Target, toxin HigB-2 from Pirellulaceae (the chain shown may be one domain of it): MDGDELLYFVYLDEFQDDWKSIYSDDSDELSLWALEMLIMSDPEGPPIVAGTGGLRKVRFAIAESDQGKSGGVRVCYAYFAEYHIILMMMAYPKNRKDNLSANDKAGIKKYLAITEKWLEQKSRRKPRG
Starting binder, a nanobody numbered sequentially along its chain: QVQLQESGGGLVQPGGSLRLSCAASGDISRVKANGWYRQAPGHQRELVAVKFIGGGELYTESVKGRFTISRDNARKMVYLQMNSLKPEDTAVYYCNAFERDPGSPLRPGYQYWGQGTQVTVSS

Predicted structure:
Amino acid sequence: MDGDELLYFVYLDEFQDDWKSIYSDDSDELSLWALEMLIMSDPEGPPIVAGTGGLRKVRFAIAESDQGKSGGVRVCYAYFAEYHIILMMMAYPKNRKDNLSANDKAGIKKYLAITEKWLEQKSRRKPRG
Amino acid sequence: QVQLQESGGGLVQPGGSLRLSCAASGDISRVKANGWYRQAPGHQRELVAVKFIGGGELYTESVKGRFTISRDNARKMVYLQMNSLKPEDTAVYYCNAFERDPGSPLRPGYQYWGQGTQVTVSS
Repeated sequence: MDGDELLYFVYLDEFQDDWKSIYSDDSDELSLWALEMLIMSDPEGPPIVAGTGGLRKVRFAIAESDQGKSGGVRVCYAYFAEYHIILMMMAYPKNRKDNLSANDKAGIKKYLAITEKWLEQKSRRKPRG
Repeated sequence: QVQLQESGGGLVQPGGSLRLSCAASGDISRVKANGWYRQAPGHQRELVAVKFIGGGELYTESVKGRFTISRDNARKMVYLQMNSLKPEDTAVYYCNAFERDPGSPLRPGYQYWGQGTQVTVSS
């Protein structure tokens, strides 16, 4: 069980907008913290969505009892294990059907490939000691 | 550095109750949240309940009203009271302690885990 590794979360604007639309007010910070705890516990547990080059979906059903949208949320993320980064990409309520088209999957694949190249370049920029 | 050890698992009939205990040792001063997770064979690990240092509690939908997380800092104990148990609650339950790196602009986390305790709900 590899739950003691330090991981860094990066949030796309789409994810932040999605999260605020689902978890309004004060509950969005605690719920986001719990989502991070869930993903960190097993970042490779959800299988990669075929054709996306690394997109993973996790179901998040943790909320305070008085949440009006406590029916669950699906969260899409990518895990760049070599760089210890989790990229939070989008979220949507369980009652919404959100099937990715082949074009959507190809676009995600291209985006994740570009992101990984950017991360590789950034890791090479360490200054001489 | 934190070490965690669960106890209190076992075999129980549907509708029964169990109380899981998690004993912590080491320096818990940086722990900001405690969690209980569970994992059944062939399923992904599920975060069941979280207790934050500030008092907030969150629960997964399937256990709301049946499970209660609590913490006793003086005794370095975290508990999960499980009532009205169902066969679908059968799993290995793991205790967790979550540290946050103070002052970081990123949201890094550091976690400590127990070895797990088996809960089996069967007639």
Every structure and every outcome below came from a computer model, not from an experiment.

## Variant 1: F52->M + Y59->R

For binding to the target, F52->M + Y59->R was predicted to be strongly harmful, and the starting design remained the current lead. Both residues sit in the binder's CDR2. In the lead, F52 lay against the target's L30 and W33, while Y59 made a backbone-to-backbone H-bond with the target's A63. The model could not place the variant reliably on the target, so no new contacts can be read for M52 or R59. One possible reason is that methionine gave up the flat aromatic ring that faced W33. The two edits came together, so neither can be blamed alone.

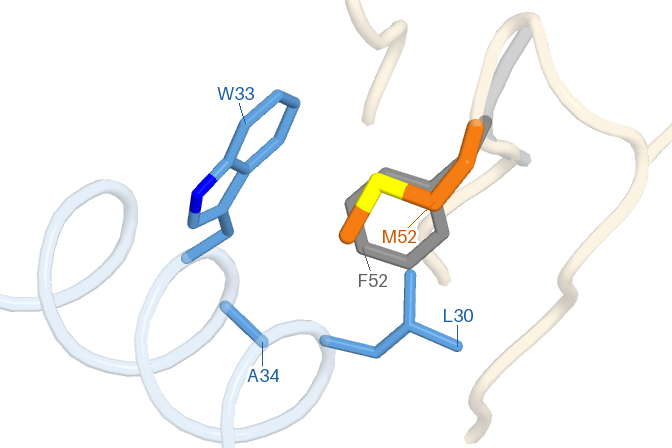
F52->M in close-up, with the old side chain in gray, the new one in orange and the target's L30, W33 and A34 in blue. These views use one predicted model apiece and draw its polar contacts as dashes; the discussion ignores those that don't recur across predictions.

## Variant 2: V50->A + F52->R + Y59->F + L106->F

Versus the current lead, the V50->A + F52->R + Y59->F + L106->F variant was predicted to be much the weaker binder, so none of its edits was kept. V50, in CDR2, had packed against the target's M37. F52 had covered L30 and W33, Y59 had held A63 through its backbone, and L106, in CDR3, had rested on the target's Y8. Once again the model found no dependable placement. F52->R probably suited the site poorly, since it put a positive charge where a greasy ring had met greasy target residues. The other three edits may have contributed too.

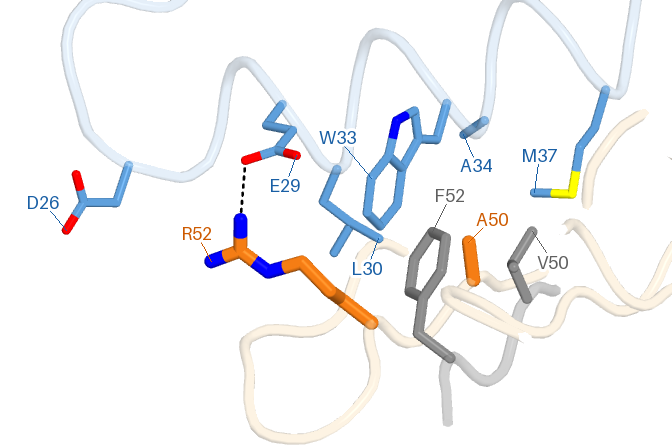
F52->R and V50->A in close-up, with the target's D26, E29, L30, W33, A34 and M37.

## Variant 3: G109->A

Owing to G109->A, the predicted complex strengthened, and this variant became the current lead. Residue 109 is in CDR3. As glycine it had only grazed the target's E5, L6, L7 and M40. As alanine it made a backbone-to-backbone H-bond with the target's L7 and packed on F9 and M40. Nearby, the binder's F98 and R100 both gained contact with the target's E36. The likely reason is that alanine's small methyl group added some greasy contact without demanding much room. This was a single edit, so the predicted gain belongs to it.

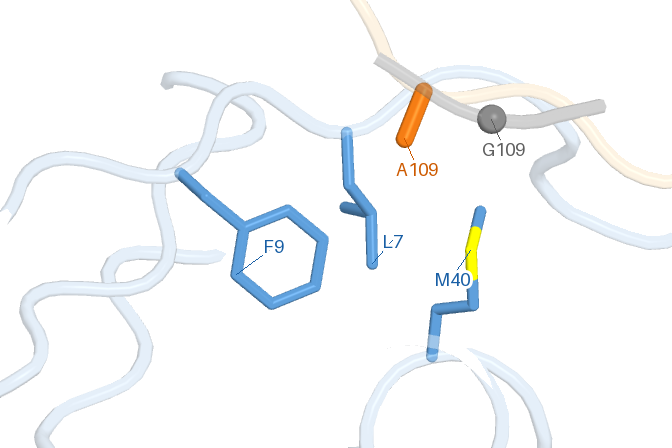
G109->A in close-up, with the target's L7, F9 and M40.

## Variant 4: G35->M + F52->Y + F98->Y + P108->L

For binding to the target, G35->M + F52->Y + F98->Y + P108->L was predicted to be strongly harmful, and the lead with A109 stayed in place. G35, in CDR1, had come only lightly near the target's M37. F52 had packed on L30 and W33. F98, in CDR3, had sat among W33, E36, M37 and M40, and P108 had touched L6 and Y8. The variant had no reliable placement. The two F->Y edits each added a polar hydroxyl to a ring in mostly greasy surroundings, which may have cost something, but four edits at once leave the cause open.

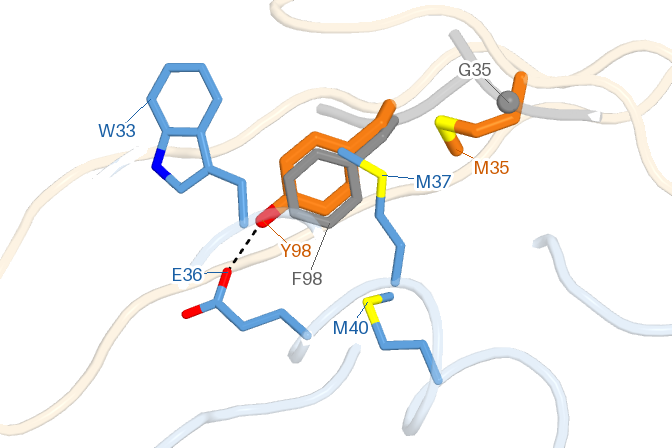
F98->Y and G35->M in close-up, with the target's W33, E36, M37 and M40.

## Variant 5: F52->L + F98->E

Versus the current lead, the F52->L + F98->E variant was predicted to be much the weaker binder, and it was set aside. Both phenylalanines had been in firm contact: F52 with the target's L30 and W33, F98 with W33, E36, M37 and M40. The model could not settle the variant on the target. F98->E probably hurt, because it brought a negative charge up to the target's own negatively charged E36 and to greasy neighbors. F52->L kept a greasy side chain but lost the ring, and its share of the loss cannot be separated.

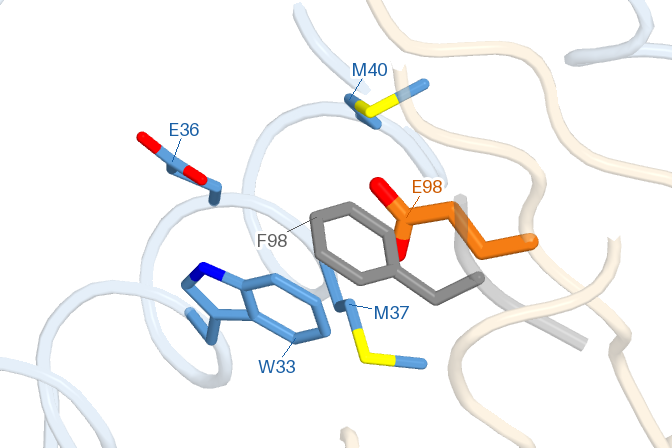
F98->E in close-up, with the target's W33, E36, M37 and M40.

## Variant 6: A109->Y

Owing to A109->Y, the predicted complex weakened greatly, so A109 was retained. The alanine had held the target's L7 through a backbone-to-backbone H-bond and packed on F9 and M40. The tyrosine still packed on F9 and M40, and it added packing and an H-bond to E36. However, the bond with L7 disappeared, F98 lost its contacts with W33 and E36, and R100 lost its packing on E36. The probable reason is size: the bulky ring seems to have displaced its neighbors, and one new H-bond did not repay that.

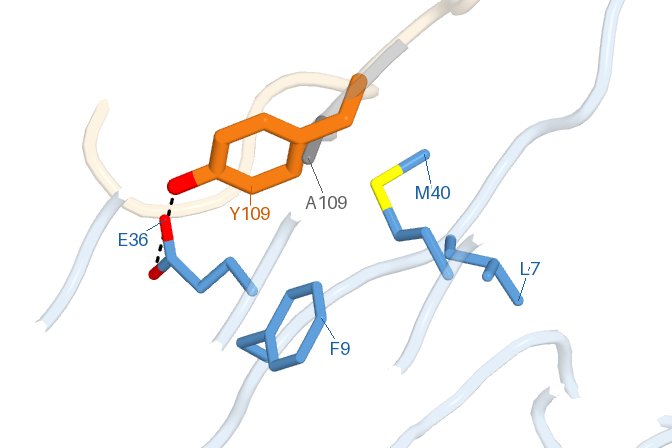
A109->Y in close-up, with the target's L7, F9, E36 and M40.

## Variant 7: A33->M + G35->Y + Y59->G + N96->Q

For binding to the target, A33->M + G35->Y + Y59->G + N96->Q was predicted to be strongly harmful, and the lead did not change. In the lead, A33 and G35 in CDR1 and N96 in CDR3 had each made only slight contact with the target's M37, while Y59 had its backbone H-bond with A63. No trustworthy placement emerged for the variant. Three of the edits enlarged side chains that all lay near M37, so crowding there is a plausible cause, though the model did not show it directly.

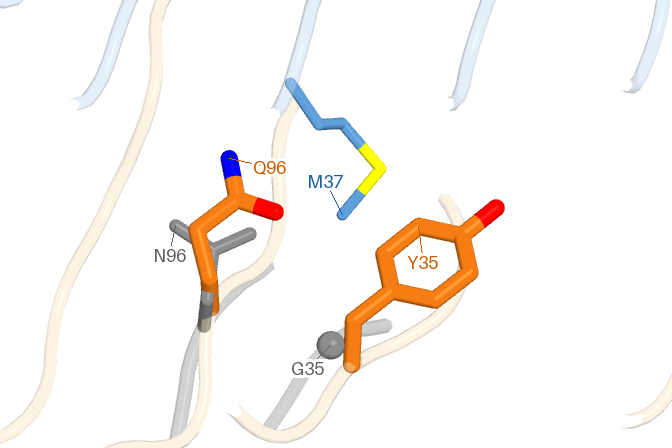
G35->Y and N96->Q beside the target's M37, with the variant laid onto the earlier design's pose.

## Variant 8: N34->V + L58->F + R100->Y + P108->V

Versus the current lead, the N34->V + L58->F + R100->Y + P108->V variant was predicted to be much the weaker binder, and none of it was carried forward. N34, in CDR1, had barely met M37. L58, in CDR2, had packed on the target's I62, A63 and E64. R100, in CDR3, had formed a salt bridge with E36, and P108 had covered L6 and Y8. The variant could not be placed with confidence. Tyrosine has no positive charge with which to keep the salt bridge to E36, a likely part of the loss, but the other edits remain suspects.

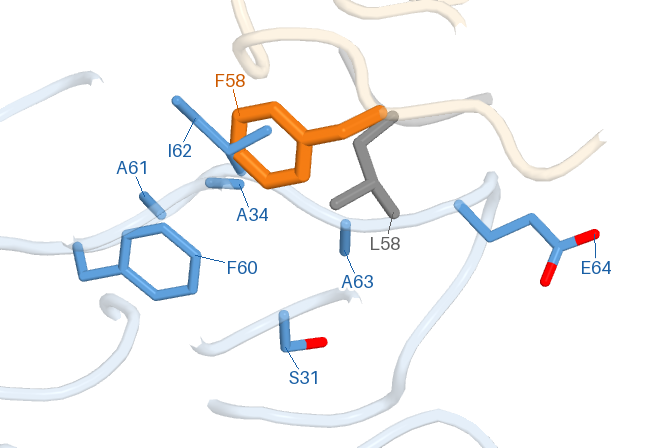
L58->F near the target's S31, A34, F60, A61, I62, A63 and E64, with the variant laid onto the earlier design's pose.

## Variant 9: Y110->R

Owing to Y110->R, the predicted complex strengthened, and R110 joined A109 in the current lead. Residue 110 is in CDR3. The tyrosine had packed on the target's E5 and L6. The arginine kept L6, packed on D4, and used its side chain to H-bond to D4's backbone. A positive side chain probably suits this spot because D4 and E5 are both negatively charged. As a lone edit, it can take the credit for the predicted gain.

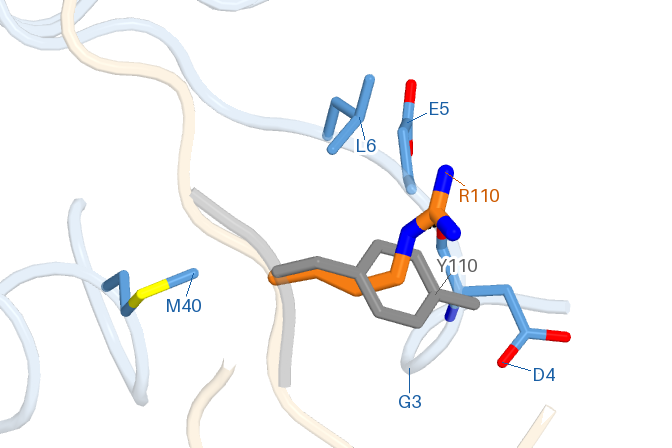
Y110->R in close-up, with the target's G3, D4, E5, L6 and M40.

## Variant 10: D101->E + R107->V

For binding to the target, D101->E + R107->V was predicted to be beneficial, and both edits entered the current lead. Both residues are in CDR3. D101 had no lasting contact with the target, and neither did E101. R107 had only brushed L7, Y8 and F9 in the lead, whereas V107 made a backbone-to-backbone H-bond with the target's F9 and packed on Y11. A compact greasy side chain may simply sit better beside those aromatic residues. The contacts point to V107, but the edits were not tested apart.

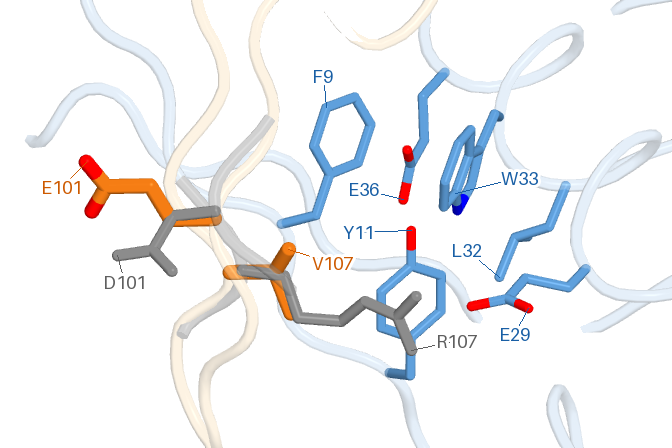
R107->V and D101->E in close-up, with the target's F9, Y11, E29, L32, W33 and E36.

## Variant 11: G35->S + R110->Q

Versus the current lead, the G35->S + R110->Q variant was predicted to be much the weaker binder, so G35 and R110 stayed. R110 had H-bonded to the backbone of the target's G3 and packed on G3 and L6. Q110 kept only L6. S35 made no lasting contact, and V107 lost its packing on Y11, although the binder's W113 gained contact with the target's M1. Glutamine is polar but uncharged, so the loss of positive charge beside D4 and E5 is a reasonable explanation. G35->S may also have played a part.

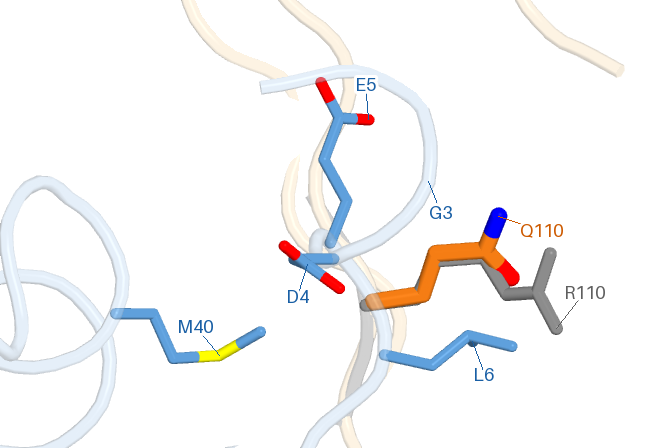
R110->Q in close-up, with the target's G3, D4, E5, L6 and M40.

## Variant 12: I53->S + P105->Y + P108->E + Q111->A

Owing to I53->S + P105->Y + P108->E + Q111->A, the predicted complex strengthened, and all four edits passed into the current lead. Residue 53, in CDR2, had no lasting contact before or after, and residue 105 touched the target only lightly in both forms. E108 packed on L6 and Y8, where P108 had reached only Y8. Q111 had used its side chain to H-bond to M37's backbone; A111 instead made a backbone-to-backbone H-bond with E5, and both packed on M40. Y112 gained D4, and W113 gained H-bonds with G3 and E5, while R100 lost its packing on E36. The small alanine may have let this stretch sit closer, but no single edit can claim the gain.

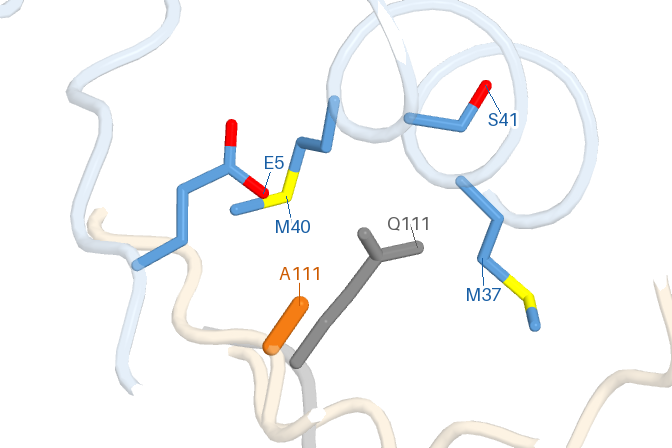
Q111->A in close-up, with the target's E5, M37, M40 and S41.

## Variant 13: R100->K

For binding to the target, R100->K was predicted to be harmful, though less severely than many earlier edits, and R100 was kept. Arginine and lysine are both positively charged, and both packed on the target's W33 and formed a salt bridge with E36. The lysine variant even gained contacts elsewhere, including a salt bridge between the binder's K64 and the target's E64. The listed contacts therefore do not explain the predicted loss.

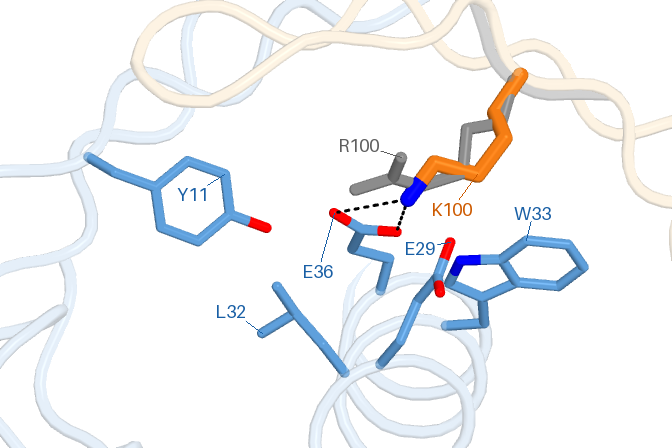
R100->K in close-up, with the target's Y11, E29, L32, W33 and E36.

## Variant 14: L58->I

Versus the current lead, the L58->I variant was predicted to be the weaker binder, by a plain but not extreme margin, so L58 remained. L58 had packed on the target's I62 and A63; I58 kept only I62. Y59 gained a backbone-to-backbone H-bond with A63, but Y37 lost its H-bond to M37's backbone, and L47 lost L38 and I62. Leucine and isoleucine are equally greasy and similar in size, so the difference in branching shape is the likeliest cause.

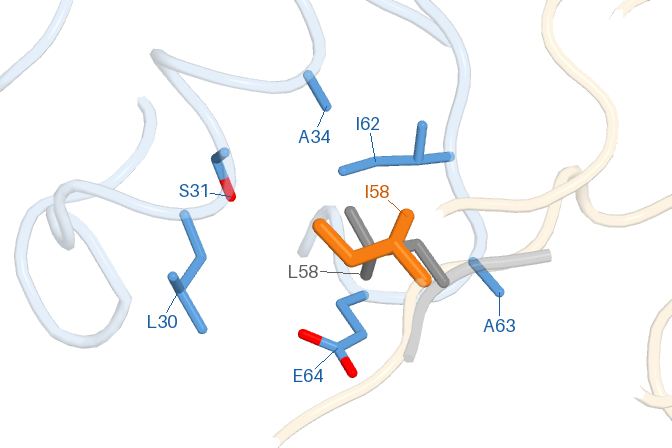
L58->I in close-up, with the target's L30, S31, A34, I62, A63 and E64.

## Variant 15: N34->R + F52->W

Owing to N34->R + F52->W, the predicted complex weakened greatly, and neither edit was adopted. W52 kept F52's packing on L30 and W33 and added A34 and M37. R34 lost even the faint contact that N34 had with M37. Elsewhere, R100 gained packing on E36, L47 lost L38, and W113 lost its H-bond to E5. These modest changes do not account for so large a predicted drop, and the two edits cannot be separated.

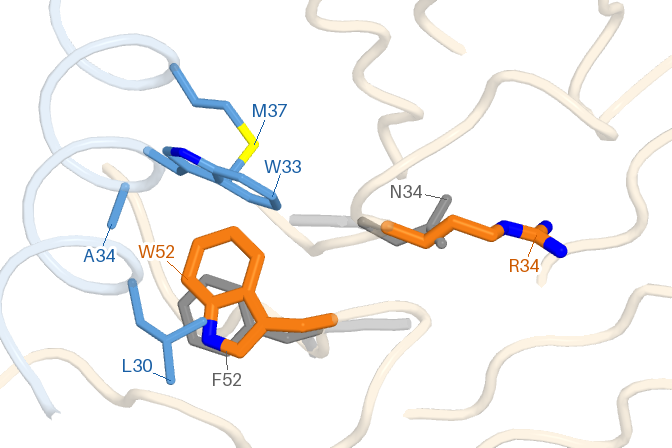
F52->W and N34->R in close-up, with the target's L30, W33, A34 and M37.

## The final design

The overall best was the variant 12 design, predicted to bind far better than the start. It carries I53->S, D101->E, P105->Y, R107->V, P108->E, G109->A, Y110->R and Q111->A.
Final binder: QVQLQESGGGLVQPGGSLRLSCAASGDISRVKANGWYRQAPGHQRELVAVKFSGGGELYTESVKGRFTISRDNARKMVYLQMNSLKPEDTAVYYCNAFEREPGSYLVEARAYWGQGTQVTVSS

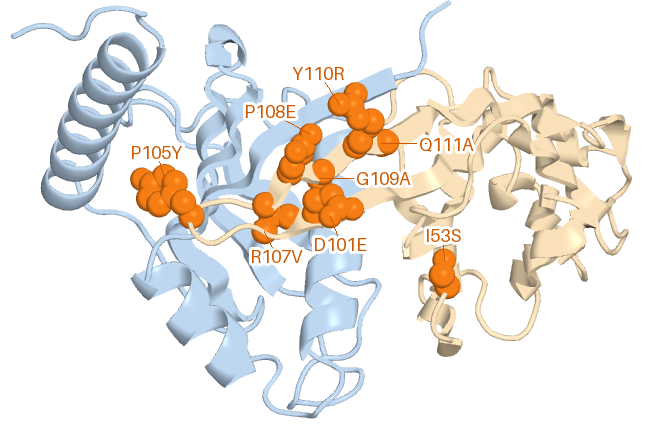
The whole final complex, with the target in pale blue, the binder in pale orange and the side chains that differ from the start as orange spheres.

## What this target wants from a binder

The predictions favored a CDR3 that runs along the target's strand residues from D4 to Y11. Position 109 wanted a small side chain: alanine beat both glycine and tyrosine in single-edit comparisons. Position 110 wanted a positive charge near D4 and E5. Arginine beat tyrosine alone, while its replacement by glutamine failed in company with G35->S. Valine at 107, glutamate at 108 and alanine at 111 fit the winning complex, but each arrived with other edits.

On the helical side, the predictions favored keeping F52 against L30 and W33, and F98 near E36, M37 and M40. Every replacement tried at these two positions lost, though always alongside other edits. R100 was best left as arginine, since even lysine lost on its own, and L58 as leucine, since isoleucine did too.

The things to avoid are bulk at 109 and, with less certainty, charge in place of F52 or F98 and larger side chains at G35.